Designing a nanobody against a DUF3303 domain-containing protein

How does a binder hold a surface that is partly oily and partly polar? This site on a bacterial DUF3303 domain-containing protein mixes aromatic rings and a methionine with a loop bearing an acidic side chain and exposed backbone groups. Burying the oily parts is generally favorable, but polar groups that lose their water need new partners.

Target sequence: MKYVVTWRERPTGSAAEYEAAQKRVLDVFSDWQMPESLTFHQFVVRLGEFGGYAVIDTDEPADLQYLTTVFAAFTFTVEPVMDVVDAVAAEMRGIQYRDAR

Starting nanobody: QVQLVESGGGSVQAGGSLRLSCAASGTTRSINAMGWFRQAPGKEREGVAALQRYNGNTYYADSVKGRFTVSLDNAKNTVYLQMNSLKPEDTALYYCAATRSMVLNLLDPEKYTYWGQGTQVTVSA

Predicted structure:
């Protein structure tokens, strides 16, 4: 299943606390090995922020809980999505049902 | 686990070309980067060329830029190294490598966890 993952940094009380969180996150990320069932399709950051977007695919929903726990300095929004072609096909089936009433 | 099998090595005269192939099998879904490394006798293993899967970006050692091209066939899980304008200095054992890590330096051999057995490339003057 495909997901859009959005992450944002948690507010901190000082520039020093912010820098320490950034350094720790980058260290964790540099050694992090992706779960075997997880694939990235897009991985980008928002300019001027320590946050961003990823489009990922996994058959193991537990991978999402694992990922968001590893990078605990962030808050996450995880949204299930589907390819537009598949979405249109499903919509057309629903339209056909309504039209055949 | 990931298995990597190299092929395409051999002997060629200077100025010649060779194409290396590396077929990946096993749990390849989360492989983020694949690359080629080489080791000449008495020297350290060095990065040659690498490709990052999610964005398709390629990275090359300065010594091979403009002569070598790395590419990936996602359908076959096979990475290729096209080596043109070969020099005697390119003589080495060439290794295919892969990693699940999201590394910043894709030519760093310490960041790669899966390795092939190597294929010999010999370039004679």
């Amino acid at each position: 299943m495909k997901y859009v993952v959005t992450w944002r940094e948690r507010p901190t009380g000082s520039a020093a606390e912010y820098e320490a969180a950034q350094k720790r996150v980058l260290d964790v990320f540099s050694d992090w090995q992706m779960p075997e069932s997880l694939t990235f399709h897009q991985f980008v950051v928002r300019l001027g922020e320590f946050g961003g977007y990823a489009v990922i695919d996994t058959d193991e929903p537990a991978d999402l809980q694992y990922l968001t726990t590893v990078f605990a300095a962030f808050t996450f929004t995880v949204e299930p999505v589907m390819d537009v072609v598949d979405a249109v096909a499903a919509e057309m089936r629903g339209i056909q049902y309504r039209d055949a009433r | 686990q990931v298995q990597l099998v190299e092929s395409g090595g051999g002997s060629v005269q200077a100025g010649g070309s060779l194409r290396l192939s590396c077929a990946a099998s096993g749990t390849t879904r989360s492989i983020n980067a694949m690359g080629w490394f080489r080791q000449a006798p008495g020297k350290e293993r060095e990065g040659v060329a690498a490709l990052q899967r999610y964005n398709g970006n390629t990275y090359y050692a300065d010594s091979v830029k403009g002569r070598f091209t790395v590419s990936l066939d996602n359908a076959k899980n096979t990475v290729y190294l096209q080596m043109n304008s070969l020099k005697p200095e390119d003589t080495a054992l060439y290794y295919c490598a892969a990693t699940r890590s999201m590394v910043l330096n894709l030519l760093d051999p310490e960041k790669y966890t899966y390795w092939g057995q190597g294929t010999q490339v010999t370039v004679s003057a």

All structures and binding effects described here are computed by a structure prediction model, not measured in a laboratory. Residues are numbered sequentially along each chain, without antibody-specific numbering.

Initially, binder T27, S30 and R100 gather around target E36, while binder R29 reaches target S37, T39, D57 and D59. Binder Y54 and M102 lie against the hydrophobic residues, and binder K111 pairs with target D31. Each round makes substitutions in the parent sequence, the best nanobody so far.

Round 1. Problem: What does S30N+Y54F+K111N do? Solution: It is predicted to weaken binding, so the parent sequence stays. The substitutions alter a serine hydrogen-bonded to the target P35 backbone, remove a hydroxyl from the ring against target F40 and F43, and delete the charge paired with target D31. The variant cannot be placed reliably, leaving the cause open.

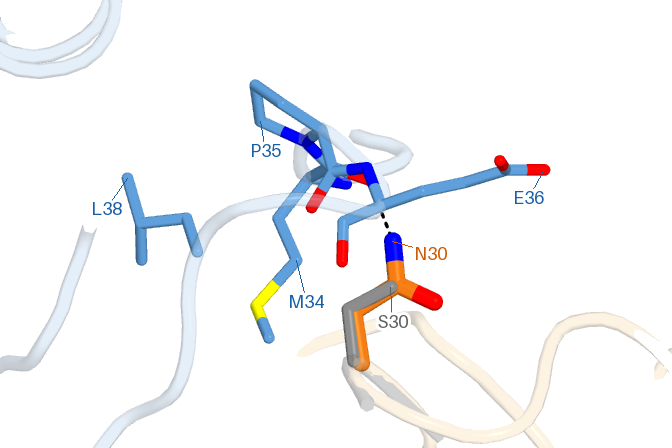
S30N near target M34, P35 and E36, with the old side chain gray, the new one orange and target residues blue. Each close-up shows one of several predicted models, with close polar atoms joined by dashes; only those that persist from model to model count as bonds in the text.

Round 2. Problem: How does N32S+Q52R+S101G+M102F fare? Solution: It is predicted to strengthen binding and becomes the parent sequence. Binder F102 keeps methionine's contacts with target F29, M34 and F43 and adds W32 and F40, suggesting that a broad ring fills this hydrophobic patch better. Binder R100 trades its salt bridge with target E36 for hydrogen bonds to target Q33 and M34, while binder S30 loses its bond to target P35. The other substituted residues make little or no contact, but no substitution can be credited alone.

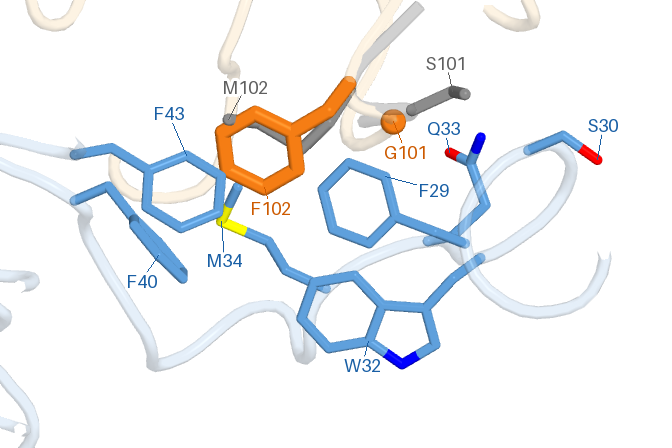
M102F and S101G with target F29, W32, Q33, M34, F40 and F43.

Round 3. Problem: What follows from R29Q+S30A+G101A? Solution: Predicted binding weakens sharply, and no dependable complex emerges. Glutamine cannot reproduce binder R29's salt bridges to target D57 and D59, and alanine lacks the hydroxyl that binder S30 now offers the target E36 backbone. Either loss, or a new methyl near target W32, could contribute.

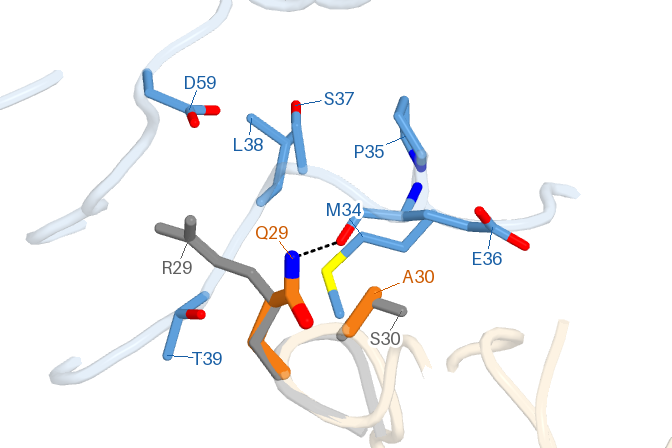
R29Q and S30A with target E36, S37, T39 and D59.

Round 4. Problem: What about Y54D+R100F+T113R? Solution: This set is predicted to weaken binding greatly. In the parent sequence, R100 lies along target Q33 and E36 and hydrogen-bonds to the target M34 backbone, which a phenylalanine side chain cannot do. Y54D also puts charge beside target F40 and F43. Both are plausible costs, though the variant's placement is uncertain.

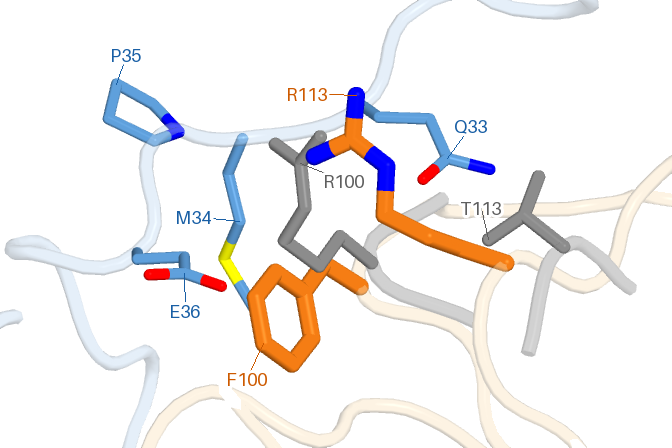
R100F and T113R beside target Q33, M34 and E36.

Round 5. Problem: How does R29N+V103T affect binding? Solution: The pair is predicted to strengthen it and is carried forward. Binder N29 gives up the salt bridges but hydrogen-bonds to target T39 and the backbone of target E36 and L38. A short amide may suit this loop better, although binder T103, which has no steady contact, could also matter. Elsewhere, binder Y114 gains a hydrogen bond to target E36, binder S30 loses one, and binder Y54 slips off target F40.

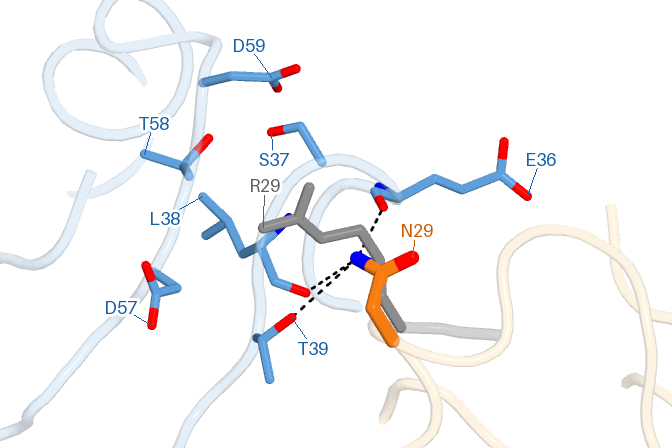
R29N with target E36, L38, T39, D57 and D59.

Round 6. Problem: What happens with Y54K+T99N+R100V? Solution: Binding is predicted to weaken severely, with no trustworthy bound arrangement. The substitutions replace the ring against target F43, the threonine hydrogen-bonded to target Q33 and the arginine lying along the loop. Valine probably lacks the reach and polarity to stand in for arginine.

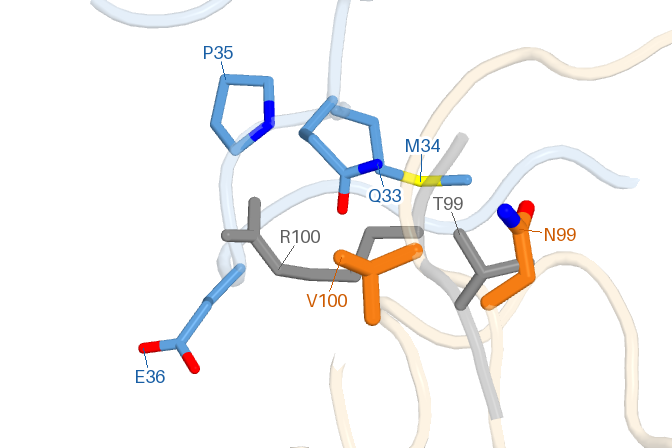
R100V and T99N laid onto the parent sequence's pose, near target Q33, M34 and E36.

Round 7. Problem: Where does F102Y+Y114A lead? Solution: It is predicted to weaken binding substantially. Tyrosine adds a hydroxyl to a ring surrounded by hydrophobic target residues, where it may find no partner, while Y114A removes a hydrogen bond to target E36. The new geometry is unresolved, and the two effects cannot be separated.

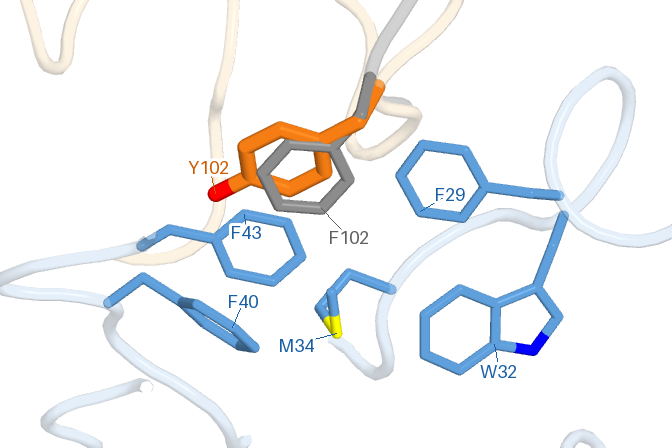
F102Y among target F29, W32, M34, F40 and F43.

Round 8. Problem: What does Y54D+G101S+N105D+D108N change? Solution: Modelled binding weakens. Binder S101 gains hydrogen bonds to the backbone of target S30 and W32, and binder T113 settles against target Q33, but binder D54 loses tyrosine's contact with target F43. That loss may outweigh the gains. Binder positions 105 and 108 have no steady contact before or after.

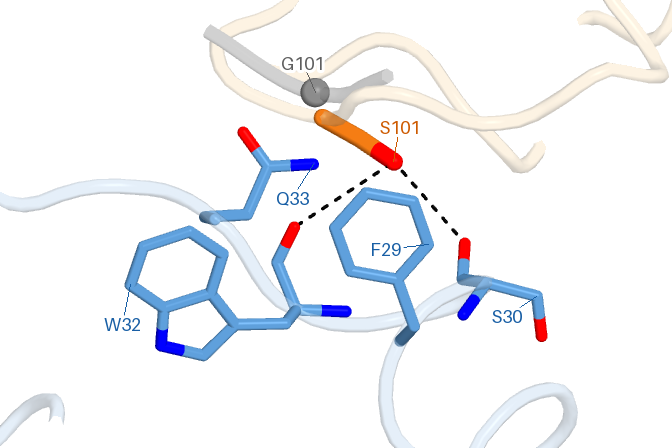
G101S with target F29, S30, W32 and Q33.

Round 9. Problem: How does T27L+Y54M+T99S+T113Q compare? Solution: It is predicted to weaken binding. Binder M54 reaches target F40, Q42 and F43, and binder Q113 rests against target Q33. However, binder positions 27 and 99 lose hydrogen bonds to target E36 and Q33, and binder N29 loses its bonds too. Extra packing seems a poor exchange for this polar network.

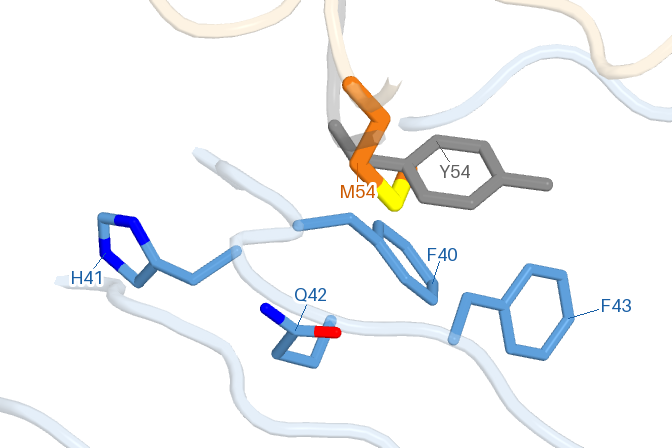
Y54M beside target F40, H41, Q42 and F43.

Round 10. Problem: What comes of T27S+S30L+R100I+G101E? Solution: The prediction is much weaker binding, without a reliable structure. All these positions border the target loop from W32 to E36. Isoleucine cannot make arginine's side-chain hydrogen bond, and leucine and glutamate may crowd places that held small residues.

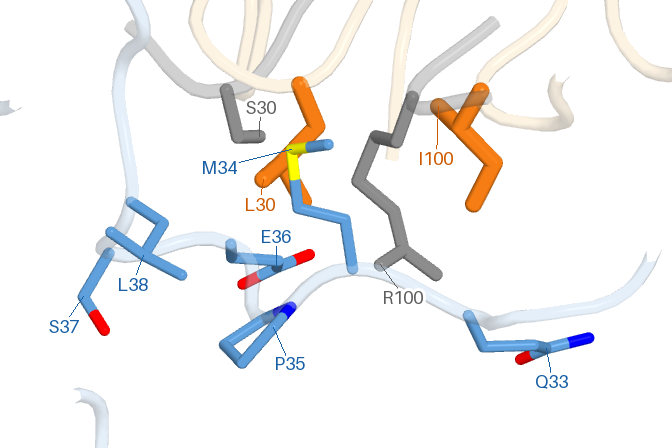
R100I and S30L along target Q33, M34, P35 and E36.

Round 11. Problem: What is the effect of S32Y+F102D+Y114H? Solution: Binding is expected to weaken greatly. The new contacts are uncertain, but F102D swaps the ring in the hydrophobic patch for a charge that would be costly to bury. Added bulk near target M34 and a changed partner for target E36 may contribute.

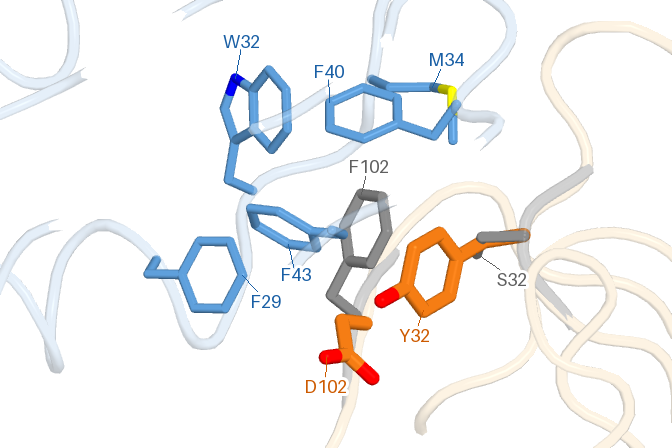
F102D and S32Y laid onto the parent sequence's pose, with target F29, W32, M34 and F43.

Round 12. Problem: How does S30T+R100F+F102Y turn out? Solution: It is predicted to weaken binding markedly, and its placement is unclear. It removes arginine's side-chain bond to the target M34 backbone, brings a hydroxyl to the hydrophobic patch and adds a methyl near target E36. Disturbing both loop and patch is a likely explanation.

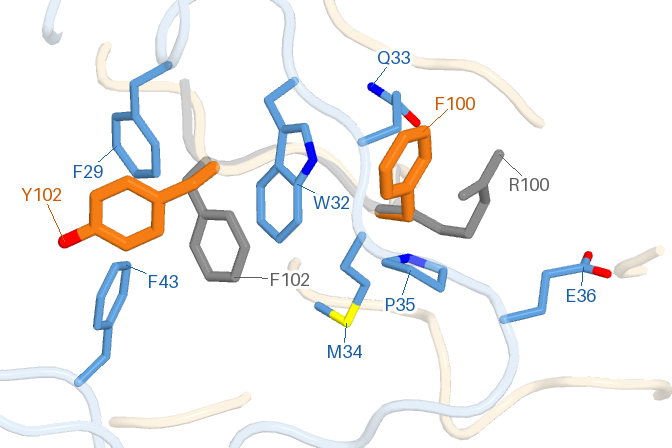
R100F and F102Y laid onto the parent sequence's pose, with target F29, Q33, M34, E36 and F43.

Round 13. Problem: What does Y54N+F102E+Y114L bring? Solution: Computed binding weakens steeply, leaving no credible complex to inspect. The binder rings that met the hydrophobic patch become polar or charged, and leucine cannot keep tyrosine's hydrogen bond to target E36. Like aspartate, glutamate probably suits the patch poorly.

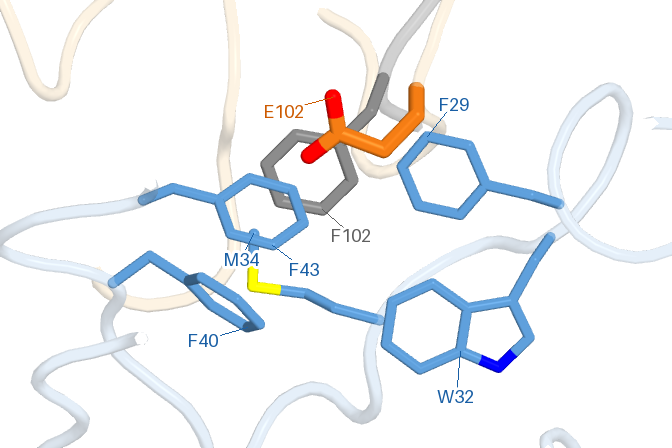
F102E laid onto the parent sequence's pose, among target F29, W32, M34, F40 and F43.

Round 14. Problem: And T27S+Y54H+T99S+F102V? Solution: This combination is predicted to weaken binding by a wide margin. Valine is hydrophobic but may be too short to span target F29, W32 and F40 as phenylalanine does. The partners of target Q33, E36 and F43 also change, and no clear structure settles the cause.

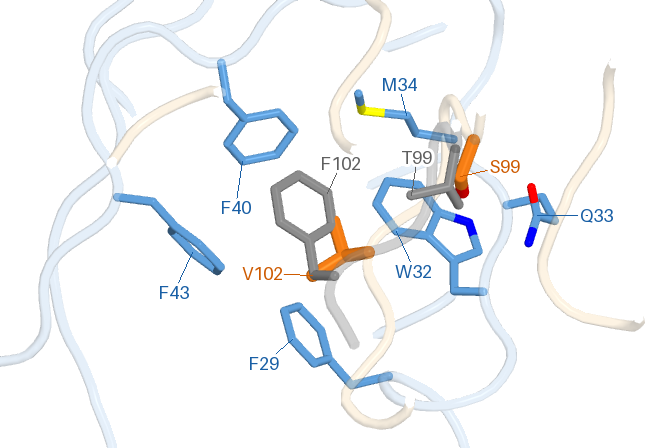
F102V and T99S with target F29, W32, Q33, F40 and F43.

Round 15. Problem: What happens with the reversions N29R+S32N+G101S? Solution: They are predicted to weaken binding greatly. Salt bridges return between binder R29 and target D57 and between binder R100 and target E36. Yet asparagine's bonds to the loop backbone disappear, and binder T99 and R100 lose hydrogen bonds to target Q33. Close hydrogen bonding appears more valuable here than charge pairing.

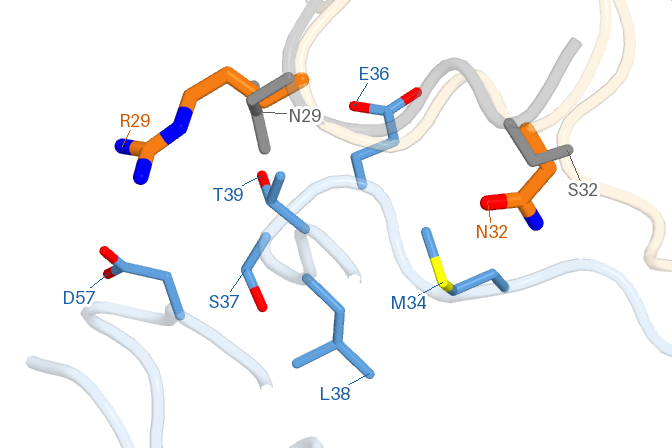
N29R and S32N with target M34, E36, L38, T39 and D57.

Round 16. Problem: What does A33V+N105D+L106P do? Solution: It is predicted to strengthen binding and becomes the parent sequence. None of these positions steadily touches the target before or after, so contacts do not explain the gain. Proline's rigidity or valine's bulk might steady the binder's loops, but that is conjecture.

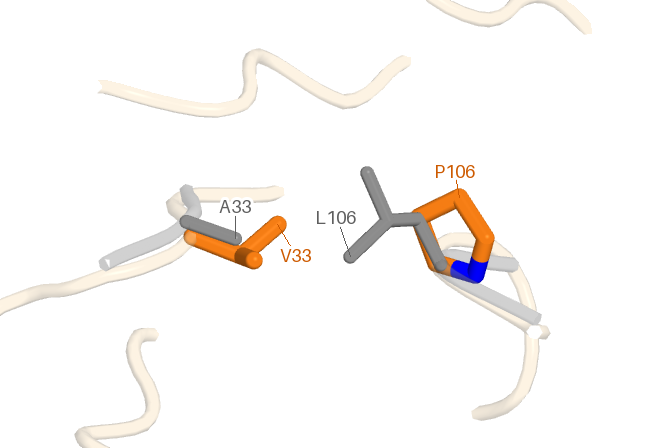
A33V and L106P, with no target residue close enough to be drawn.

Round 17. Problem: How does S32D+Y54F+Y114N fare? Solution: Predicted binding weakens sharply, and the bound geometry is uncertain. Binder S32 and Y114 only graze the target, and phenylalanine retains the ring that now meets target F40 and F43, so the old contacts explain little. A new charge near target M34 or the missing hydroxyl at binder position 54 could matter.

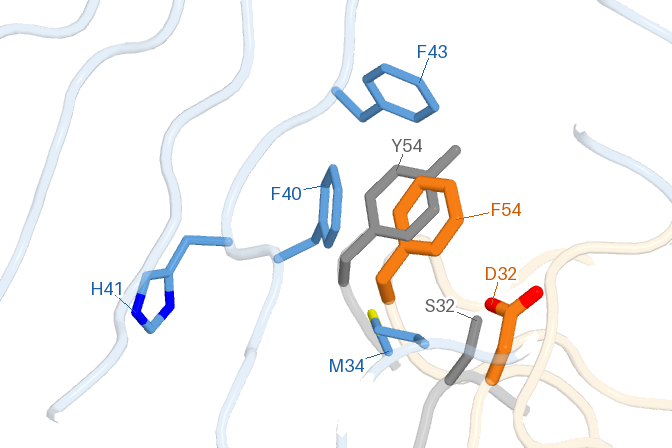
Y54F and S32D near target M34, F40 and F43.

Round 18. Problem: What follows from T27R+Y54M? Solution: The pair is predicted to weaken binding. Binder M54 keeps contact with target F40 and F43 and adds Q42, while binder R27 bonds to the backbone of target E36 instead of its side chain. Target Q33 gains a hydrogen bond from binder T113 but loses one with the binder R100 backbone. Wider packing apparently fails to offset this rearrangement.

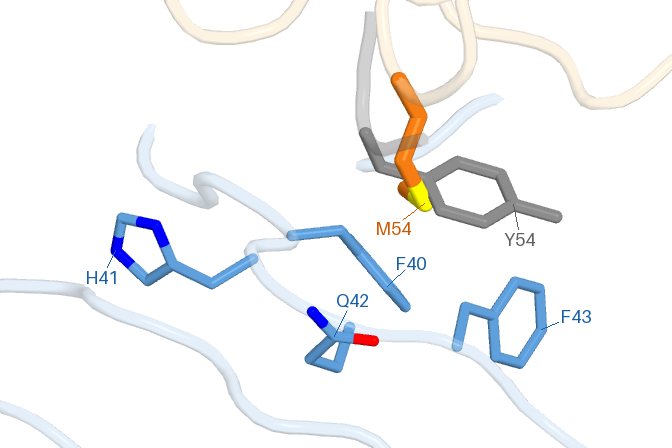
Y54M with target F40, H41, Q42 and F43.

Round 19. Problem: What about Y54E+F102L? Solution: Binding is predicted to weaken greatly, with no well-defined complex. Leucine stays oily but lacks the flat ring that reaches across the hydrophobic patch, and glutamate brings charge toward target F40 and F43. Either could be responsible.

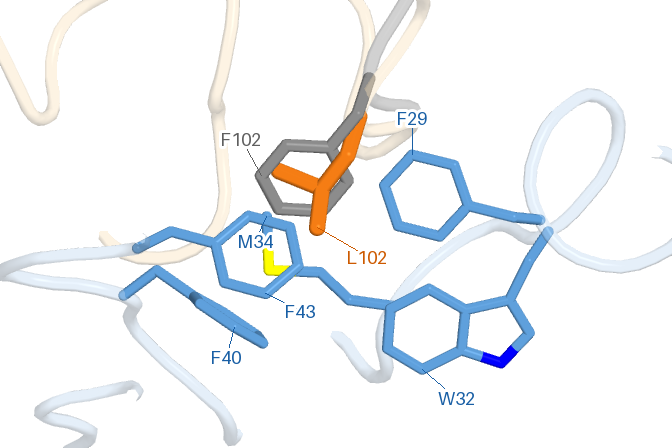
F102L among target F29, W32, M34, F40 and F43.

The best design comes from round 16 and carries R29N+N32S+A33V+Q52R+S101G+M102F+V103T+N105D+L106P. Together, these substitutions are predicted to strengthen binding greatly over the start, with a confidently modelled interface.

Final nanobody: QVQLVESGGGSVQAGGSLRLSCAASGTTNSISVMGWFRQAPGKEREGVAALRRYNGNTYYADSVKGRFTVSLDNAKNTVYLQMNSLKPEDTALYYCAATRGFTLDPLDPEKYTYWGQGTQVTVSA

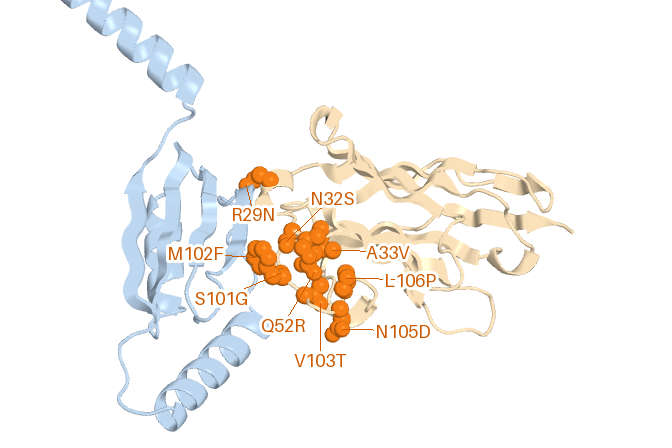
The whole final complex, with the target pale blue, the binder pale orange and side chains that differ from the start as orange spheres.

What does this target want from a binder? At its hydrophobic patch, the predictions favor aromatic rings: binder F102 against target F29, W32, M34, F40 and F43, and binder Y54 beside target F40 and F43.

Along the target loop, they favor well-placed hydrogen bonds. Binder N29 offers a short amide to the backbone of target E36 and L38, binder T27 and T99 offer hydroxyls to target E36 and Q33, and the long, polar binder R100 bonds to target Q33 and M34. Small residues at binder positions 30, 32 and 101 accompany this fit.

The predictions disfavor charged, smaller or hydroxyl-bearing residues at binder position 102, charge at 54, hydrophobic replacements at 100, and trading loop hydrogen bonds for salt bridges or extra packing. Because every round combines substitutions, these preferences remain inferences.